# A nanobody against an Actinomycetes hydrolase: residue changes at a helical site

The target is a hydrolase from Actinomycetes, and the sequence shown may be one domain of it. The binder is a nanobody of 123 residues. Numbering runs sequentially along each chain, so it may differ from the usual antibody schemes.

Target sequence: MSVTALDPNTALVVIDLQQGILAASTAPYPAREVLERSIALAGAFRAAKLPVVLVRVSFAADGGDVPPGRTEQNRGGAGPARPEGWDRLSAELLDPSDLVVTKHNWGAFHGTDLDVQLRRRGVTQIVLAGVATSIGVESTARAAHEHGYHVTLAVDAMSDLDAEAHRNSVQRIFPRLGETGTTEEVLALLAGSR

Starting binder sequence: QVQLQESGGGLVQAGGSLRLSCTASGRTISGYVIGWFRQAPGKDREFVAAIITFSGTTDNAGSVKGRFTISRDNAKNTVYLQMNSLKPEDTAVYYCAAGYYAELDPIEAYQYWGQGTQVTVSS

Predicted structure:
């Protein structure tokens, strides 16, 4: 099912288009294409005077805000140090009018002021883009749905580290959380409703 | 805000070719639909061609189909209009324009405009 409507009080939420993540090899879409489509979405939302939220993930230098649980991936200890500037949002995407939310988890709502920022602006719907589809994007979509937002997923403005993980999110999860559409479909609805 | 600068105009004989460039600054072109319009003396500005920069989807006016090709190079922040088989009636000032997305050919879909470049096709 494609996207059917944008609410008058809709917001764009872009997940983790930051230096370290944009450097990754992503599938099905290269990170550069996700960035370009997100730039187009952000520009259109700003022109419509709608909120744009840029989310980044970051951690304190002492690692004290890293989730502490035992996982199969952290059994070997810490991986390589993150390069300087890994958590810096793309300069091509940034605008002074944007809201910036820093998260320390997969989901953009968990432990942040995202819900407060959206609710106080009267936001009833979010449009999601960014990386990674099955991780930060899906976690955010699930939380938004549970918080009572209408959720729209710009699925060609998303990508993952594993194409199968992206496909599972798009085909099996997202339709249960909201509506999926392309960047062009979202932009057309935005232009037509303003 | 995006700023657009056209280049590549000039005088050419009928049957010849020119390539126009539209280079953007201030913002990347990937956020926009880029269109070419032209205005002959005493006439209204008319649609020539457009491209959705992030997808590469294009549209051409019927009067230039088969002769003009629009393309983009997002890395160079530039859109090109290749004009082949030029005719005296193609003589006009050519304008590059940027809009956010809508229908590709309506002039009102474009919010940012270059200063234009003159193309003159001699018989």
């Amino acid at each position: 099912m494609s996207v059917t409507a944008l609410d008058p009080n809709t917001a764009l939420v872009v997940i983790d288009l930051q230096q370290g993540i944009l450097a990754a090899s992503t599938a099905p879409y290269p990170a550069r294409e996700v960035l370009e489509r997100s730039i187009a979405l952000a520009g259109a939302f700003r022109a419509a005077k709608l909120p744009v939220v840029l989310v980044r993930v970051s951690f304190a230098a002492d690692g004290g805000d890293v989730p502490p649980g035992r996982t199969e991936q952290n059994r070997g200890g810490a991986g390589p140090a993150r390069p300087e500037g890994w958590d810096r949002l793309s300069a091509e995407l940034l605008d002074p009018s944007d809201l910036v939310v820093t998260k320390h988890n997969w989901g953009a709502f968990h432990g942040t002021d995202l819900d407060v920022q959206l609710r106080r602006r009267g936001v009833t719907q979010i449009v999601l883009a960014g990386v990674a589809t099955s991780i930060g994007v899906e976690s955010t979509a699930r939380a938004a749905h549970e918080h009572g937002y209408h959720v729209t997923l710009a699925v060609d403005a998303m990508s993952d580290l594993d194409a199968e993980a992206h496909r599972n999110s798009v085909q099996r999860i997202f339709p249960r959380l909201g509506e999926t559409g392309t960047t062009e479909e979202v932009l057309a609805l935005l232009a037509g409703s303003r | 805000q995006v700023q657009l600068q056209e280049s590549g105009g000039g005088l050419v004989q009928a049957g010849g070719s020119l390539r126009l460039s539209c280079t953007a600054s201030g913002r990347t072109i990937s956020g926009y639909v880029i269109g070419w319009f032209r205005q002959a003396p005493g006439k209204d500005r008319e649609f020539v061609a457009a491209i959705i920069t992030f997808s590469g989807t294009t549209d051409n006016a019927g009067s230039v189909k088969g002769r003009f090709t629009i393309s983009r190079d997002n890395a160079k922040n530039t859109v090109y209009l290749q004009m082949n088989s030029l005719k005296p009636e193609d003589t006009a000032v050519y304008y590059c324009a940027a809009g956010y997305y809508a229908e590709l050919d309506p002039i009102e879909a474009y919010q940012y405009w270059g200063q234009g470049t003159q193309v003159t096709v001699s018989s």

All structures and effects described here are outputs of a structure prediction model, and real binding may differ.

## The site and the starting contacts

The modelled site lies mostly on target helices. One stretch runs from E36 to A47, another from T183 to A191, and a loop adds E92, L94 and D95. Small and greasy residues (A40, G43, A44, A47, L187, A188) sit among acidic ones (E36, E92, D95, E184).

All three binder loops take part. In CDR1, R27 forms a salt bridge with target D95 and hydrogen-bonds to the backbone of L94, though it also lies near the like-charged R46; T28 rests on I39 and S30 on E36. In CDR2, F54 covers R37, A40, T183, E184 and L187, while S55 hydrogen-bonds to E184. Framework residue N74 hydrogen-bonds to E36. In CDR3, Y100 sits over G43, A44 and A47, and Y101 over L187 and A188. This starting design is the first current lead, and a variant takes its place only if it is predicted to be better.

## CDR3 over G43, A44 and A47

The first variant is Y100V, in CDR3. It is predicted to be strongly harmful, so the current lead stays. Y100 lies against target G43, A44 and A47; for V100 the model finds no placement it trusts. Valine is smaller and has no aromatic ring, which probably leaves this patch poorly covered.

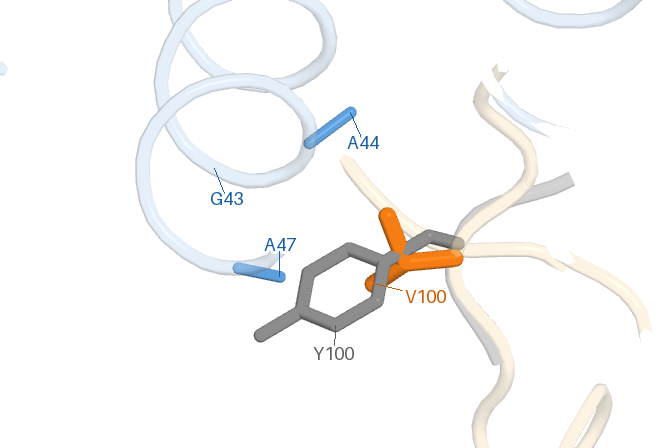
Close-up of Y100V laid onto the earlier design's pose, with the old side chain in gray, the new one in orange and target residues G43, A44 and A47 in blue. These views use one predicted model apiece and draw its polar contacts as dashes; the text counts only contacts that most of the models share.

Y100I puts a larger aliphatic side chain at the same position. By the model, this variant is also far less likely to bind, and it is not kept. Again the contacts of Y100 with G43, A44 and A47 have no reliable counterpart. The extra bulk of isoleucine over valine does not rescue the prediction, which suggests that the aromatic ring matters here.

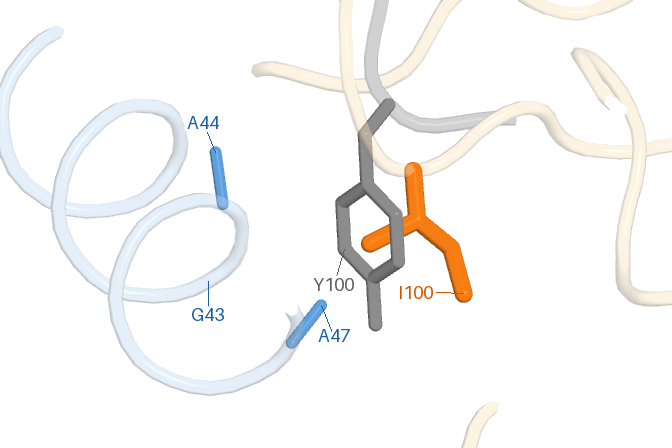
Close-up of Y100I laid onto the earlier design's pose, with target residues G43, A44 and A47.

E103L, further along CDR3, swaps an acidic side chain for a greasy one. The replacement is expected to reduce affinity, and the current lead is unchanged. E103 has no lasting contact with the target, and L103 cannot be placed with confidence, so the contacts do not explain the loss.

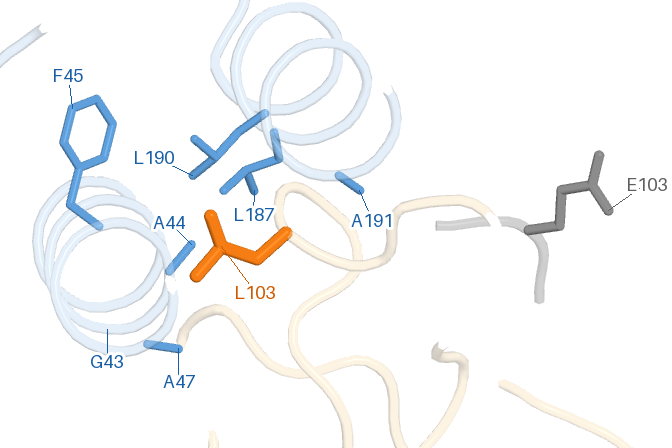
Close-up of E103L laid onto the earlier design's pose, with target residues including G43, A44, A47, L187 and A191.

## CDR2 and CDR3 around E184 and L187

T53G, in CDR2, removes a side chain altogether. It is predicted to be helpful and becomes the current lead. Neither T53 nor G53 keeps a steady contact with the target, so the gain has no visible cause at the interface.

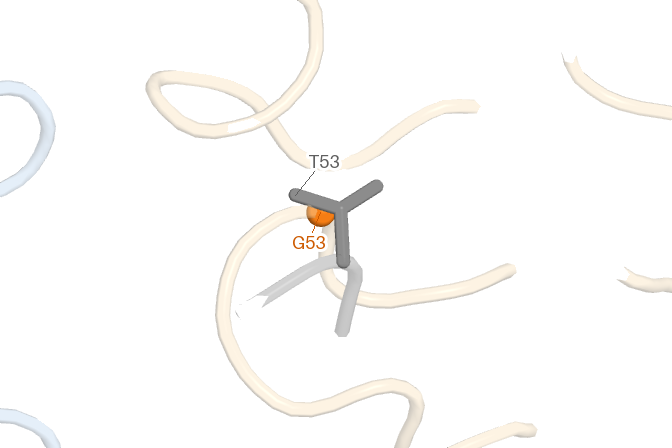
Close-up of T53G, with no target residue near enough to be drawn.

In CDR3, Y101N exchanges an aromatic side chain for a small polar one. Predicted binding is greatly diminished, and the variant is dropped. Y101 rests on target L187, while N101 has no dependable modelled position. A likely reason is that asparagine, lacking the ring, is a poor partner for a greasy leucine.

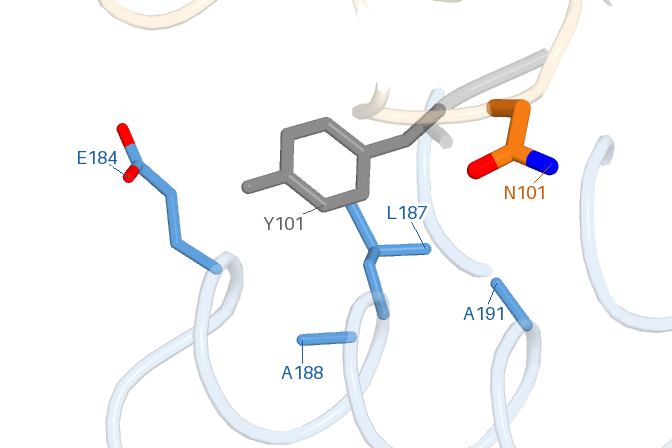
Close-up of Y101N laid onto the earlier design's pose, with target residues E184, L187, A188 and A191.

T57R brings a long, positively charged side chain into CDR2. The model expects it to enhance affinity, and it is carried forward. T57 only grazes target E184, whereas R57 forms a salt bridge with it. T28 of the binder loses its contact with E92, but the new pairing of opposite charges plausibly outweighs that.

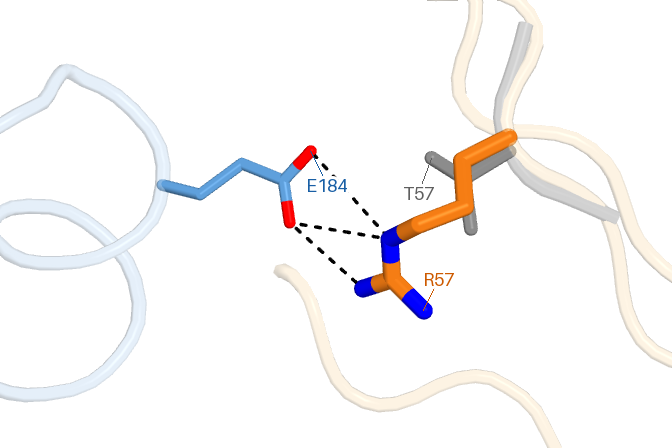
Close-up of T57R, with target residue E184.

## CDR1 beside E36, and the far part of CDR3

S30A, in CDR1, trims away a hydroxyl group. The variant is more likely to bind, by the model, and is the new current lead. Both S30 and A30 lie against target E36. Since the serine shows no hydrogen bond there, losing its hydroxyl may cost little, though the contacts do not show where the gain comes from.

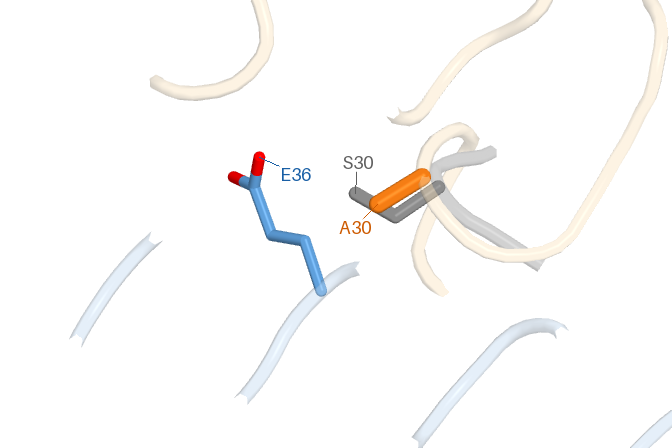
Close-up of S30A, with target residue E36.

P106S + A109T changes two CDR3 positions at once. The pair is predicted to boost binding and is kept. None of the four side chains, old or new, holds a steady contact with the target, so the interface offers no explanation, and the benefit cannot be assigned to either replacement.

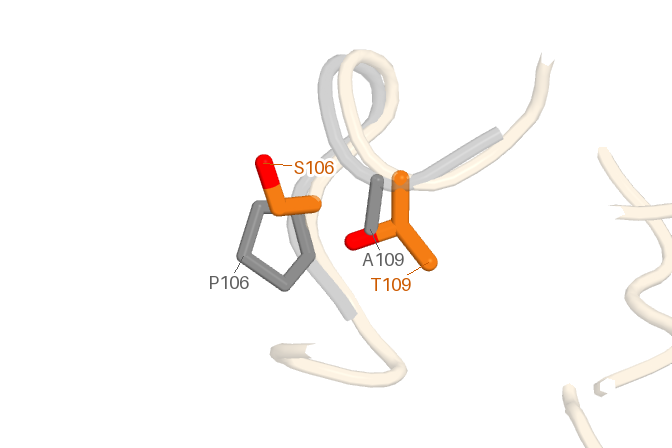
Close-up of P106S + A109T, with no target residue near enough to be drawn.

A30H + A102V joins a CDR1 replacement to one in CDR3. Together they are predicted to be strongly harmful, and the current lead stands. H30 still rests on target E36, while V102 loses the faint touch that A102 has with A191. Elsewhere, T28 comes off I39, and the hydrogen bonds from N74 to E36 and from Y101 to E184 disappear. Those losses fit the poor prediction, but the two replacements cannot be separated.

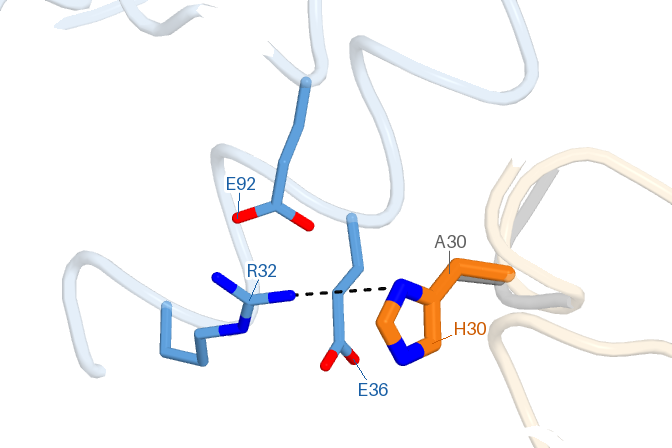
Close-up of the A30H replacement, with target residues R32, E36 and E92.

## CDR3 and its neighbours over L187 and A188

Y101R puts a positive charge in CDR3. It is expected to reduce affinity sharply and is not adopted. In the current lead, Y101 hydrogen-bonds to target E184 and lies against E184, L187 and A188; R101 touches only A191. A102 gains contact with A188, but N74 loses its hydrogen bond to E36. Despite the acidic E184 nearby, the charge forms no salt bridge, so it probably does not repay the lost aromatic contact.

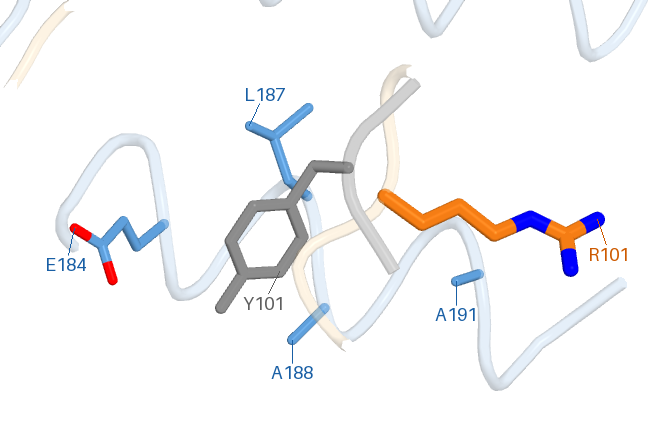
Close-up of Y101R, with target residues E184, L187, A188 and A191.

F54W + Y101W enlarges two aromatic side chains, one in CDR2 and one in CDR3. By the model, the double variant is much less likely to bind, and the current lead remains. W54 keeps E36, R37, A40 and L187 but gives up T183 and E184; W101 keeps only L187 and loses the hydrogen bond to E184. The larger rings may fit less well, but the share of each is unknown.

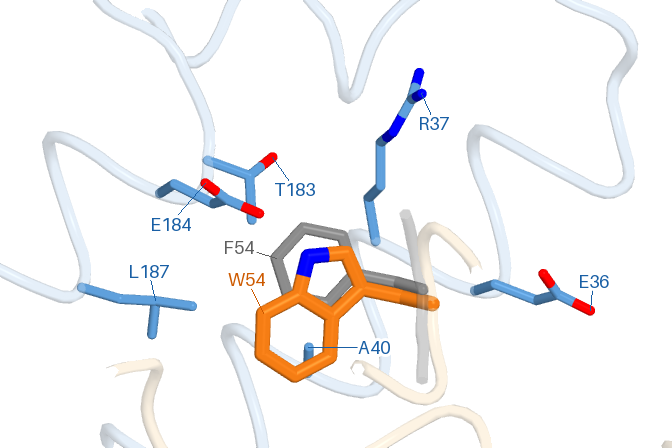
Close-up of the F54W replacement, with target residues E36, R37, A40, T183, E184 and L187.

A30R places a long, charged side chain in CDR1. The replacement is predicted to be strongly harmful, so A30 is retained. This happens even though R30 stays against target E36 and forms salt bridges with E36 and E92. The hydrogen bonds from N74 to E36 and from Y101 to E184 are lost, and the new charge pairs seemingly do not make up for them.

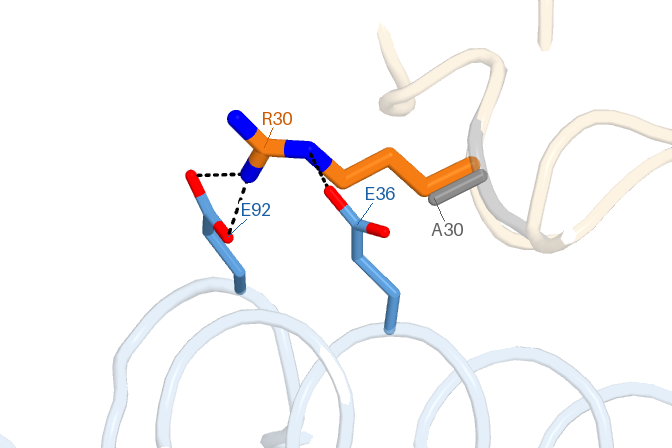
Close-up of A30R, with target residues E36 and E92.

R57L + Y101I makes one position in CDR2 and one in CDR3 aliphatic. Predicted binding falls heavily, and neither replacement is kept. L57 only brushes target E184, where R57 has a salt bridge, and I101 retains L187 but loses A188 and both contacts with E184. Greasy side chains cannot replace these polar links to an acidic residue, a plausible reason for the fall that leaves the two effects tangled.

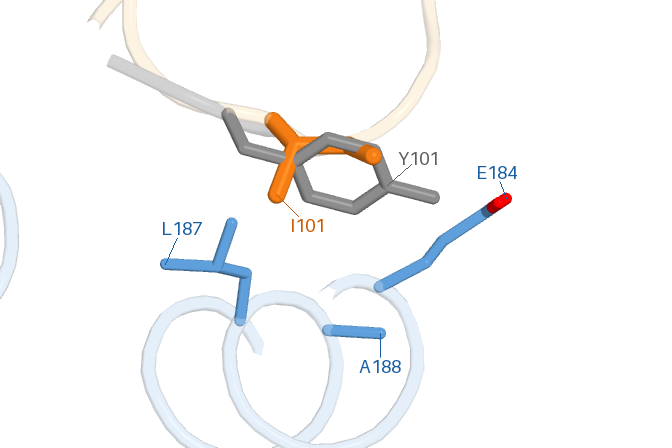
Close-up of the Y101I replacement, with target residues E184, L187 and A188.

Y101K tests the other common positive side chain at this CDR3 position. It is predicted to diminish binding greatly, and Y101 stays. K101 reaches only target A191, giving up E184, L187 and A188, while N74 again loses its hydrogen bond to E36. As with arginine, the charge finds no salt bridge with E184 and the aromatic ring is gone.

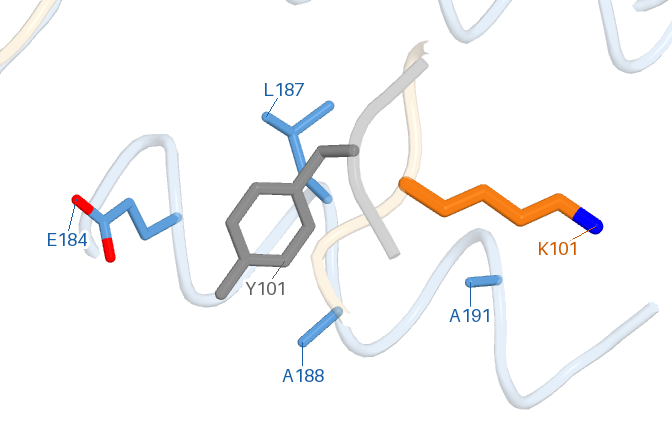
Close-up of Y101K, with target residues E184, L187, A188 and A191.

## CDR2 and CDR1 beside E184 and I39

R57Y offers an aromatic side chain in place of the charged one in CDR2. The variant is less likely to bind, by the model, and R57 is kept. Y57 has no lasting contact with the target, so the salt bridge with E184 is gone, as is the hydrogen bond from Y101 to E184. A neutral tyrosine cannot restore the charge pairing, which probably accounts for part of the loss.

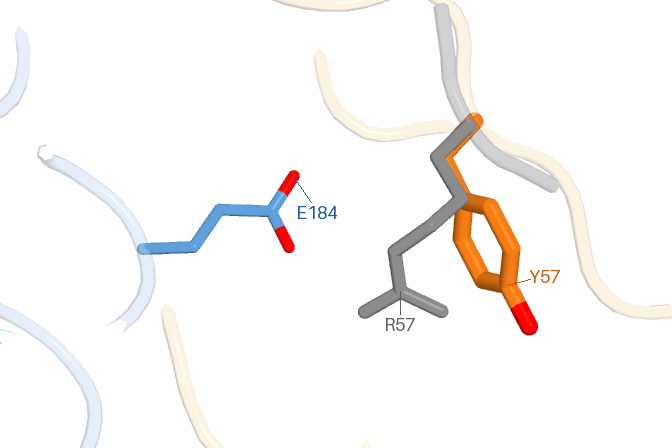
Close-up of R57Y, with target residue E184.

I52T, also in CDR2, turns a greasy side chain into a smaller polar one. It is expected to be severely harmful, and the current lead holds. I52 makes only slight contact with target E184, and T52 has no trustworthy placement. So small a contact does not explain so large a drop.

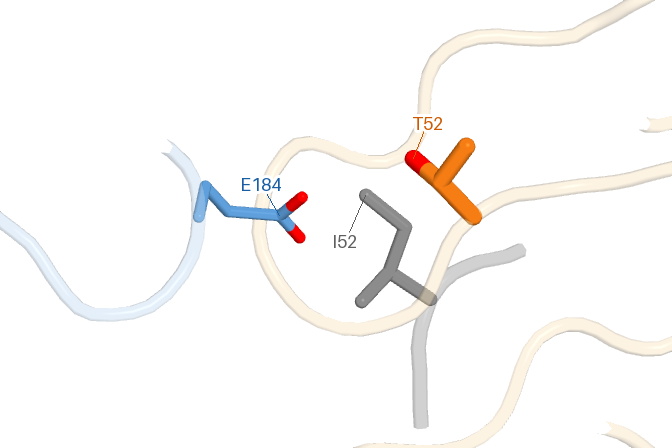
Close-up of I52T, with target residue E184.

G31S adds a small side chain in CDR1. Its predicted effect is strongly harmful, and G31 remains. Both residues touch target I39 and A40 only lightly, so the contacts give no reason for the result.

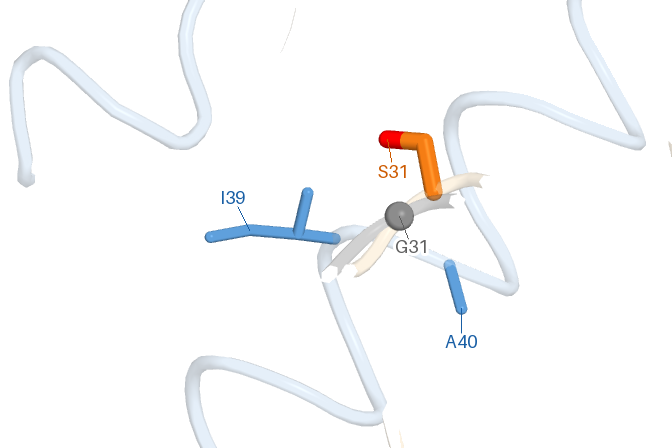
Close-up of G31S, with target residues I39 and A40.

The best design overall therefore carries T53G, T57R, S30A and P106S + A109T, and is predicted to be far better than the starting design.

Final binder sequence: QVQLQESGGGLVQAGGSLRLSCTASGRTIAGYVIGWFRQAPGKDREFVAAIIGFSGRTDNAGSVKGRFTISRDNAKNTVYLQMNSLKPEDTAVYYCAAGYYAELDSIETYQYWGQGTQVTVSS

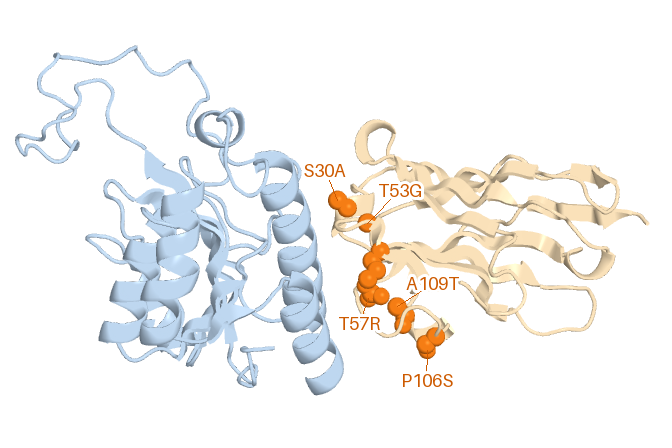
The whole final complex, with the target in pale blue, the binder in pale orange and the side chains that differ from the start as orange spheres.

## What this target wants from a binder

The predictions favor tyrosine at binder positions 100 and 101. Y100 covers the small target residues G43, A44 and A47, where valine and isoleucine both fail. Y101 combines contact with L187 and A188 and a hydrogen bond to E184. Asparagine, arginine and lysine each fail there alone; tryptophan and isoleucine fail only in company, so their own effects remain open.

Position 57 favors arginine, whose positive charge pairs with target E184; tyrosine is worse, and leucine is tested only alongside Y101I. F54 spans both helical stretches and is best kept, though tryptophan there is never tried alone. Position 30 favors alanine over serine and arginine, while histidine appears only with A102V.

G31, I52, G53 and E103 are also favored over the alternatives tried, for reasons the contacts do not show. R27, S55 and N74 supply polar links to D95, E184 and E36, but are never varied. The main things to avoid are losing the aromatic side chains of CDR3 and assuming that any positive charge near an acidic residue will help: it does at position 57, but not at 30 or 101.